Mutations in a minibinder against a PadR family transcriptional regulator

The target is a PadR family transcriptional regulator from Actinomycetes.

Target sequence, possibly one domain of the protein: MSDSTTDWPLPWVRAAMGTAVLACLETADLHGYAIAERLGERGFGRPKGGSLYPLLGALEAGGAIEASWVPGERGPGRRTYALTVTGRSQLAAEREGWARLVAALSPQPSREGVVAG

Starting binder sequence: HSAEEEKEEAMEEFDAYLEKLFHILDKILASAKNYINNNMPGASKAARALAYALIESIRDRFNELFDKIEDEFKAELEEEKEEAEEEEEQ

Computed backbone of the complex, before any changes:
Amino acid sequence: MSDSTTDWPLPWVRAAMGTAVLACLETADLHGYAIAERLGERGFGRPKGGSLYPLLGALEAGGAIEASWVPGERGPGRRTYALTVTGRSQLAAEREGWARLVAALSPQPSREGVVAG
Amino acid sequence: HSAEEEKEEAMEEFDAYLEKLFHILDKILASAKNYINNNMPGASKAARALAYALIESIRDRFNELFDKIEDEFKAELEEEKEEAEEEEEQ
């Protein structure tokens, strides 16, 4: 229900979801439910577990995030995810890459406007 | 204590169990891949690739099933929340 509500076309959401997860973890260590909540707050919609947890697994396998087990008070324990040093570098690089993509989609300078290199 | 808070707490607890199920699934499928490697040593590269593709297809099916279960649970909780709110108004 809430995961179907996004500010963007679904293909864009899918393409950017990995970067968005890293962005959510930039300022806090979060478990998966909280990550989904933060993604919704950013306009990406709340991904379902079948999309979110495989993505978190891939980011973990690539070294961008790490998880630790946190015992639960009332229910099962949870994995809490944190951005690694590698993940912070990856986030910075991806933000720069997304900015270049936007520039590539923008109007190009005229030939008269590109005379000095 | 509100009906919305009760729904949210149930969703958080359900999500914790769902995450555990995804971990269990990962372990089961990893074991299946190891079994193929250990019990099909003479299989061609193509045969092994097809077996792995089947395992990944099975993973996708389970991910979709878990999403459907999650959707049904959310819908059920939303209905319970709305009924509770209506009863308070009456």

All structures and outcomes described here are computed predictions, and none has been measured in an experiment.

In round 1, the binder mutations E12→R + D15→K + Y17→W + D67→E are expected to reduce affinity greatly. In the starting design, binder E12 and D15 lie against target Y33, D15 hydrogen bonds to target Y53 and the Y33 backbone, and Y17 rests on target P76. Binder D67 touches target K48 and hydrogen bonds to the G50 backbone. The variant cannot be placed reliably on the target, and no single mutation can be blamed. The starting design is retained.

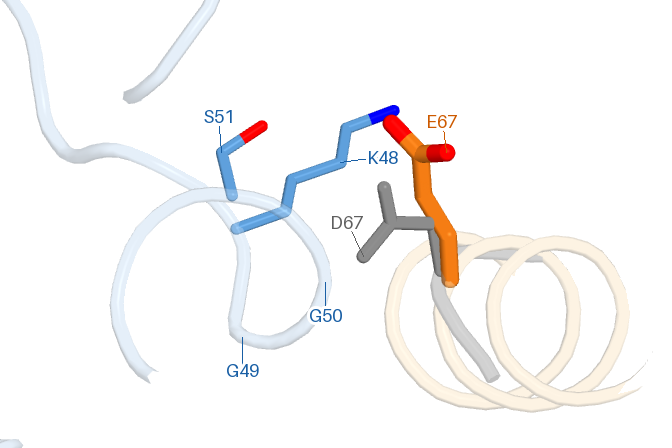
Binder D67→E, overlaid on the earlier pose near target K48, G49, G50 and S51, with the old side chain gray, the new one orange and target residues blue. Throughout, dashed lines are the polar contacts of just the one model drawn; the text counts only contacts that most of the models share.

Round 2 makes E70→D, and the binder is predicted to bind more weakly. E70, on the binder's second helix, contacts target K48 and hydrogen bonds to the G49 backbone. Aspartate keeps the charge but may be too short for that bond, although the variant has no dependable bound structure to confirm this. E70 stays.

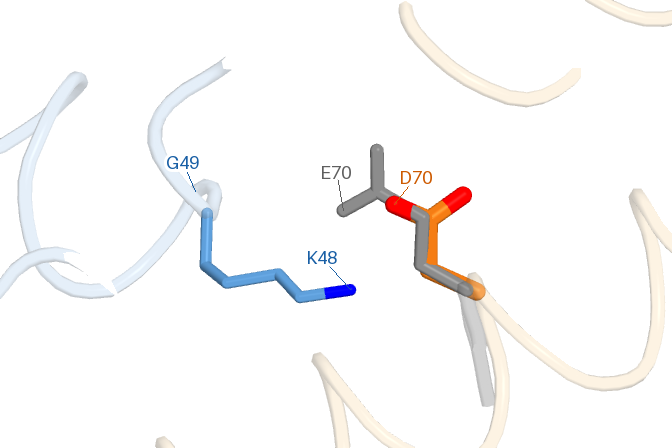
Binder E70→D beside target K48 and G49.

In round 3, N63→D leaves predicted affinity about the same. Both side chains sit against target G50 from the second helix, so this contact appears to tolerate a negative charge without profiting from it. The mutation is not kept.

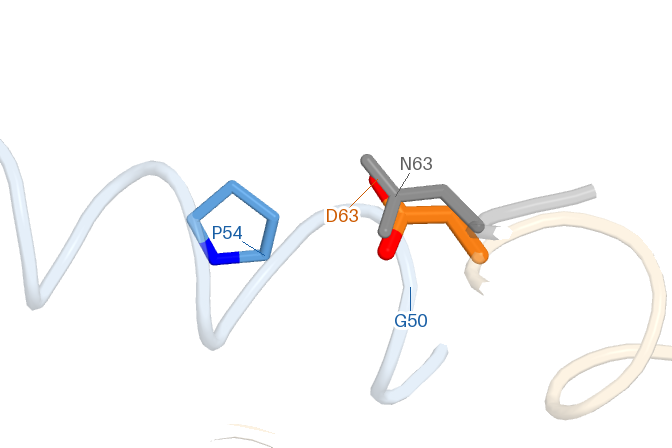
Binder N63→D with target G50 and P54.

Round 4 introduces K20→Q, which is expected to enhance affinity. The lysine, on the first helix, leans on target W69, whereas the glutamine only grazes W69, P76 and G77. Binder H23 also loses its packing against target R79. These contacts do not explain the gain, though removing a positive charge near target R78 and R79 may help. This variant becomes the best design so far.

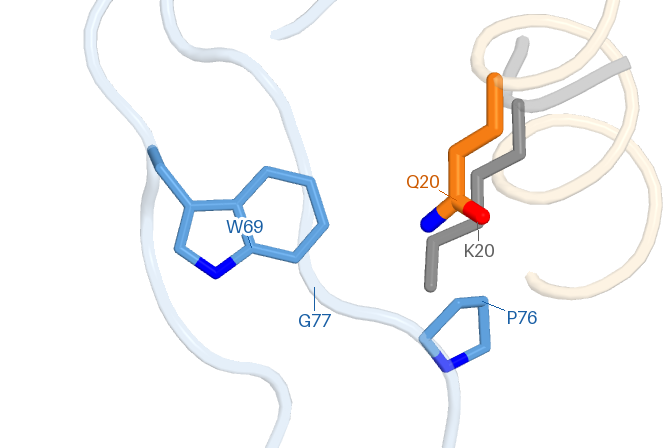
Binder K20→Q near target W69, P76 and G77.

With E12→T in round 5, the binder is predicted to bind more weakly. In the best design so far, E12 on the first helix lies against target H31 and Y33 and makes a salt bridge and a backbone hydrogen bond with R78. Threonine keeps only the backbone bond, probably because its short, branched side chain cannot reach across this patch. Binder Q20 settles against target W69, but the mutation is discarded.

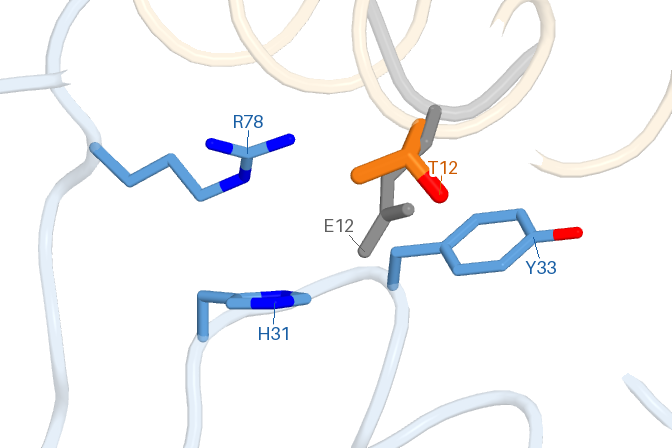
Binder E12→T with target H31, Y33 and R78.

Round 6 combines E12→Q + D15→W + H23→V + S31→K, all on the first helix, and the result is predicted to bind more tightly. Binder D15 contacts target Y33 and Y53, with a hydrogen bond to Y53 and a salt bridge to R78. W15 gives up the salt bridge but spreads over target G32, Y33, A36, K48, G49, L52 and Y53, and its backbone hydrogen bonds to Y53.

Binder Q12 also loses its predecessor's salt bridge and touches only target Y33. V23 rests on target R79, which the histidine merely brushes, and position 31 has no lasting contact before or after. Binder L18 now meets target G49 and Y53, and binder E19 bonds to the backbone of target R79. The broad surface covered by the tryptophan is a plausible source of the gain, but its effect is not isolated. All four mutations are carried forward.

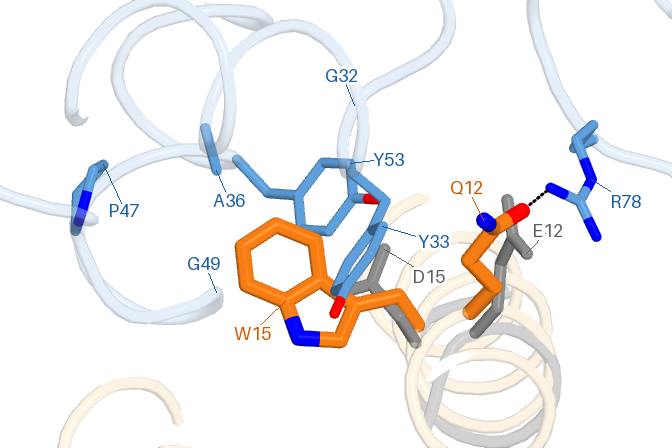
Binder D15→W + E12→Q among target G32, Y33, A36, P47, G49, Y53 and R78.

In round 7, E8→D has essentially no effect on expected affinity. Binder E8, early in the first helix, hydrogen bonds to target Y33 and lies near the like charge of target E37. Aspartate preserves the bond and the charge while adding some packing against Y33, which suggests that either acid serves. E8 is retained.

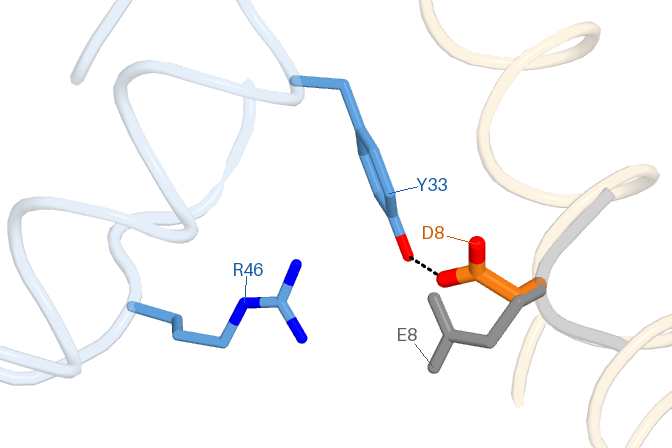
Binder E8→D near target Y33 and R46.

Round 8 tests E13→N, and predicted binding is again about unchanged. Both residues touch target P76 from the first helix. The asparagine adds a hydrogen bond to target R78 that brings no evident benefit, and the mutation is not adopted.

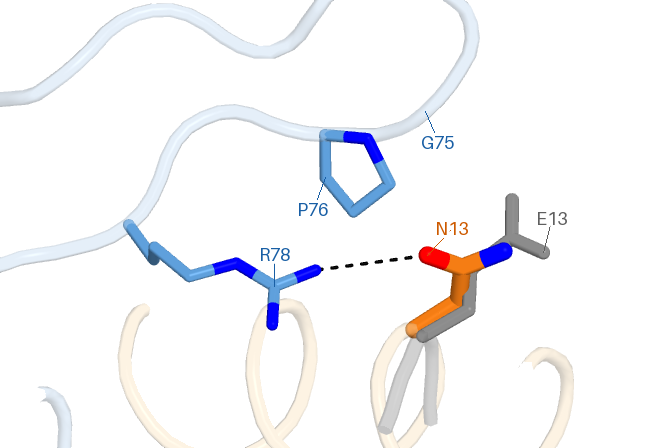
Binder E13→N beside target G75, P76 and R78.

In round 9, E19→F is expected to enhance affinity. Binder E19, on the first helix, lies against target Y53 and R79 and hydrogen bonds to Y81 and the R79 backbone. Phenylalanine trades those bonds for packing among target G32, Y53, L56 and Y81. This largely aromatic and aliphatic site probably suits a nonpolar ring better than a carboxylate, which is costly to remove from water. Target Y53 also changes partners, losing binder W15 and L18 while gaining V23 and D26, the latter with a hydrogen bond. F19 joins the best design so far.

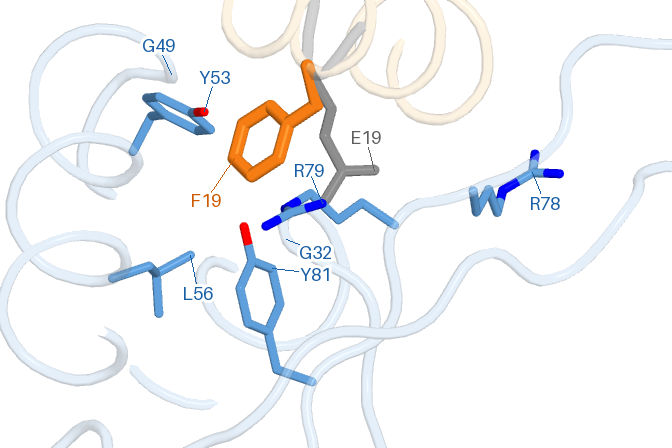
Binder E19→F among target G32, G49, Y53, L56, R78, R79 and Y81.

Round 10 makes Q20→F, and the binder is predicted to bind far more weakly. Q20 rests against target W69 in the best design so far, while the variant has no trustworthy placement. Since glutamine outperforms both lysine and phenylalanine, the position may prefer a neutral, polar side chain of modest bulk, despite its aromatic neighbor. Q20 stays.

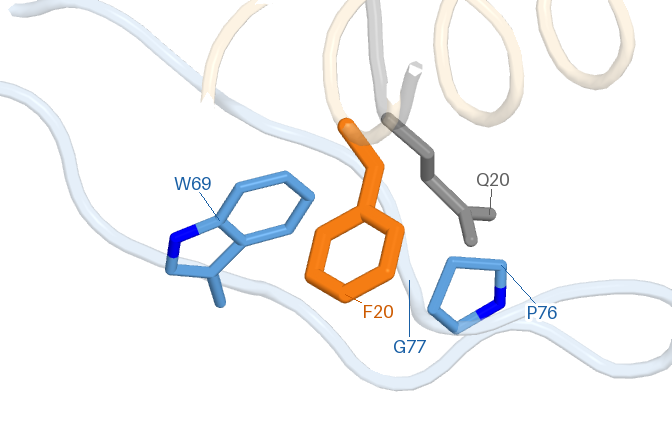
Binder Q20→F near target W69, P76 and G77.

In round 11, W15→F + A16→Q + F19→T + F22→Y is expected to reduce affinity sharply. Beforehand, binder W15 and F19 fill their respective sites, A16 sits against target P76 and R78, and F22 covers target G49, G50 and Y53. No reliable complex emerges for the variant. Shrinking two large side chains while enlarging two neighbors may spoil the fit of the first helix, but the effects cannot be separated. None of the mutations is kept.

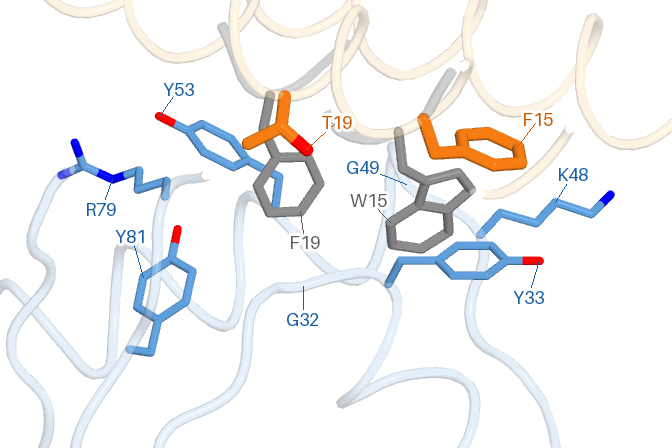
Binder W15→F + F19→T with target G32, Y33, K48, G49, Y53, R79 and Y81.

With N63→T in round 12, predicted affinity holds roughly steady. Threonine touches target G50 as asparagine does, although binder F22 loses contact with target G49. Together with round 3, this suggests that position 63 accepts several small polar residues. N63 remains.

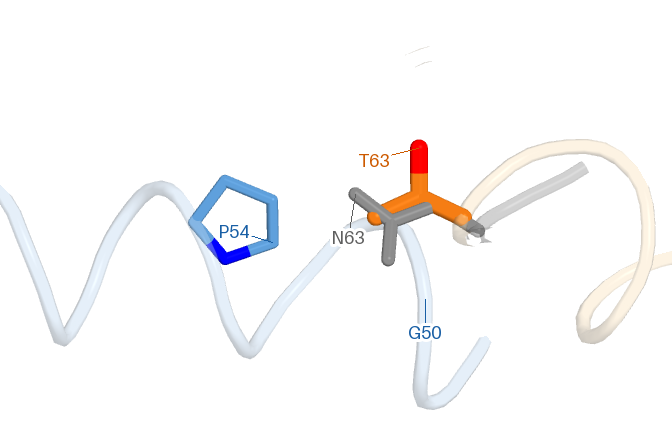
Binder N63→T with target G50 and P54.

Round 13 applies Y17→H + F19→Y + F22→Y + D26→N, giving a binder predicted to bind more weakly. H17 keeps the contact with target P76. Y19 leaves target G32, L56 and Y81, lying instead against Y53 and R79 and hydrogen bonding to R79. Y22 keeps target Y53 but exchanges G49 and G50 for P54, and N26 loses the aspartate's hold on target Y53.

Elsewhere, binder E8 gains packing with target Y33 and W15 regains target Y53, while binder E13, Q20 and V23 lose target P76, W69 and Y53, respectively. The added hydroxyls may steer both rings out of their sites, though the lost bond at position 26 could also matter. The set is discarded.

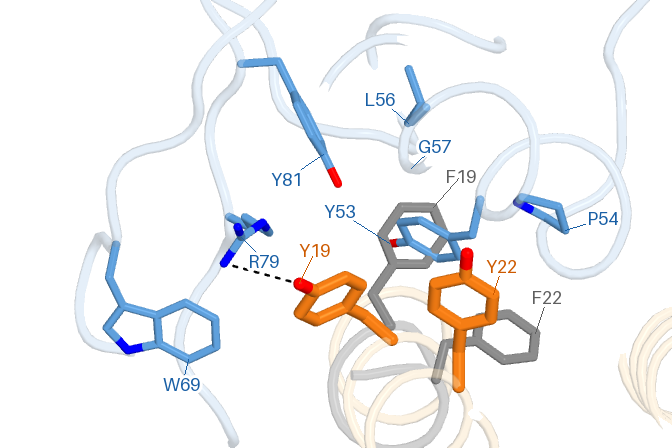
Binder F19→Y + F22→Y among target Y53, P54, L56, G57, W69, R79 and Y81.

In round 14, V23→I is expected to reduce affinity. Both residues contact target Y53 and R79 from the first helix, so the contacts do not account for the loss. There may be too little room for the extra carbon. V23 is retained.

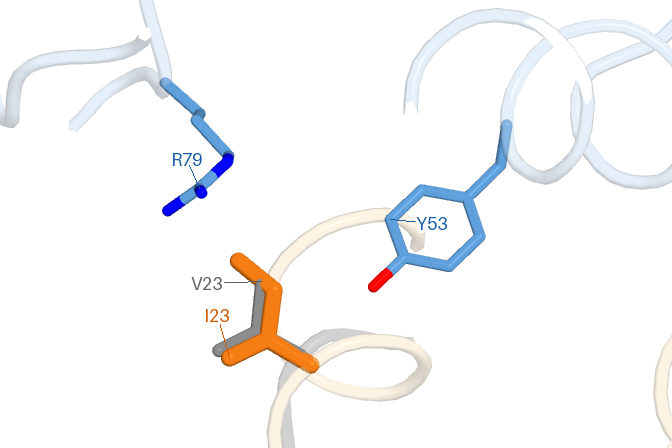
Binder V23→I beside target Y53 and R79.

Round 15 combines Q12→R + E13→P + Q20→T + D67→E, and the variant is predicted to bind much more weakly. Before the change, binder Q12 touches target H31, Y33 and R78, while binder E13, Q20 and D67 meet target P76, W69 and the K48 to G50 stretch, respectively. The new contacts cannot be assigned with confidence. Proline may disrupt the first helix, and arginine may repel target R78. R12 and E67 also appear together in round 1, but neither is tested alone. The best design so far stands.

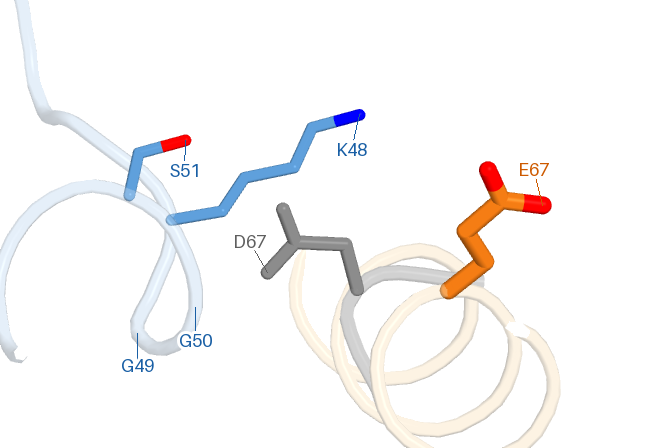
Binder D67→E, overlaid on the earlier pose near target K48, G49, G50 and S51.

In round 16, E8→A + E13→G + F19→H + F22→N is expected to reduce affinity greatly. Binder E8 hydrogen bonds to target Y33 and forms a salt bridge with R46, E13 touches target P76, and both phenylalanines contact target Y53. The variant's position on the target is uncertain. More polar residues at 19 and 22, the missing acid at 8 and a helix-loosening glycine could each contribute. The mutations are not kept.

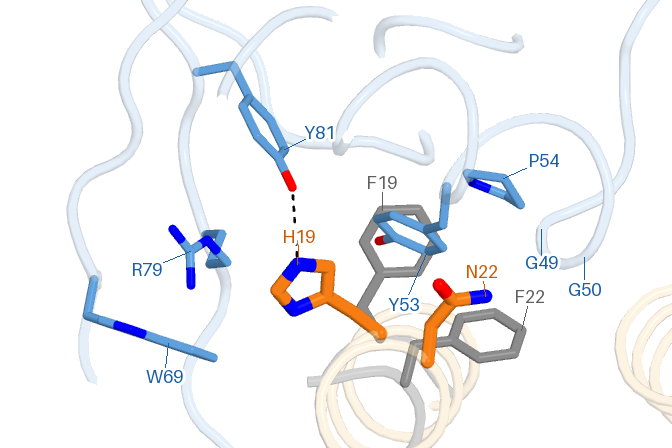
Binder F19→H + F22→N with target G49, G50, Y53, P54, W69, R79 and Y81.

The best design overall comes from round 9 and carries E12→Q + D15→W + E19→F + K20→Q + H23→V + S31→K. It is predicted to bind far more tightly than the starting design, with a confidently modelled interface.

Final binder sequence: HSAEEEKEEAMQEFWAYLFQLFVILDKILAKAKNYINNNMPGASKAARALAYALIESIRDRFNELFDKIEDEFKAELEEEKEEAEEEEEQ

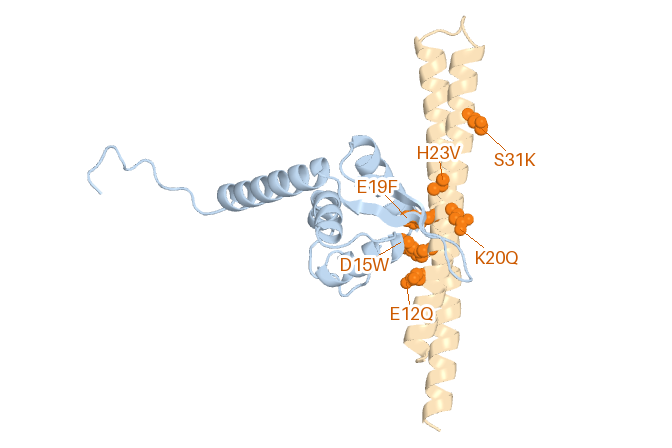
The whole final complex, with the target pale blue, the binder pale orange and side chains that differ from the start as orange spheres.

Against this target, the predictions favor a first helix with an aromatic face. Binder W15 lies across target G32, Y33, A36, P47 to G49 and L52, F19 sits among target G32, Y53, L56 and Y81, and F22 covers target G49, G50 and Y53. Of these, only F19 has its benefit isolated. Around them, the predictions favor glutamine at binder position 20, valine at 23 and a long polar residue such as glutamine or glutamate at 12. The preferred design also keeps binder D26 bonded to target Y53, and the second-helix acids D67, E70 and D71 around target K48 and the adjoining backbone. Binder positions 8, 13 and 63 tolerate the modest polar changes tried singly.

The predictions disfavor threonine at binder position 12, phenylalanine at 20, isoleucine at 23 and aspartate at 70. On the less direct evidence of combined mutations, they also argue against more polar residues at 19 and 22, positive charges at 12 and 15, a longer acid at 67, and proline or glycine at 13.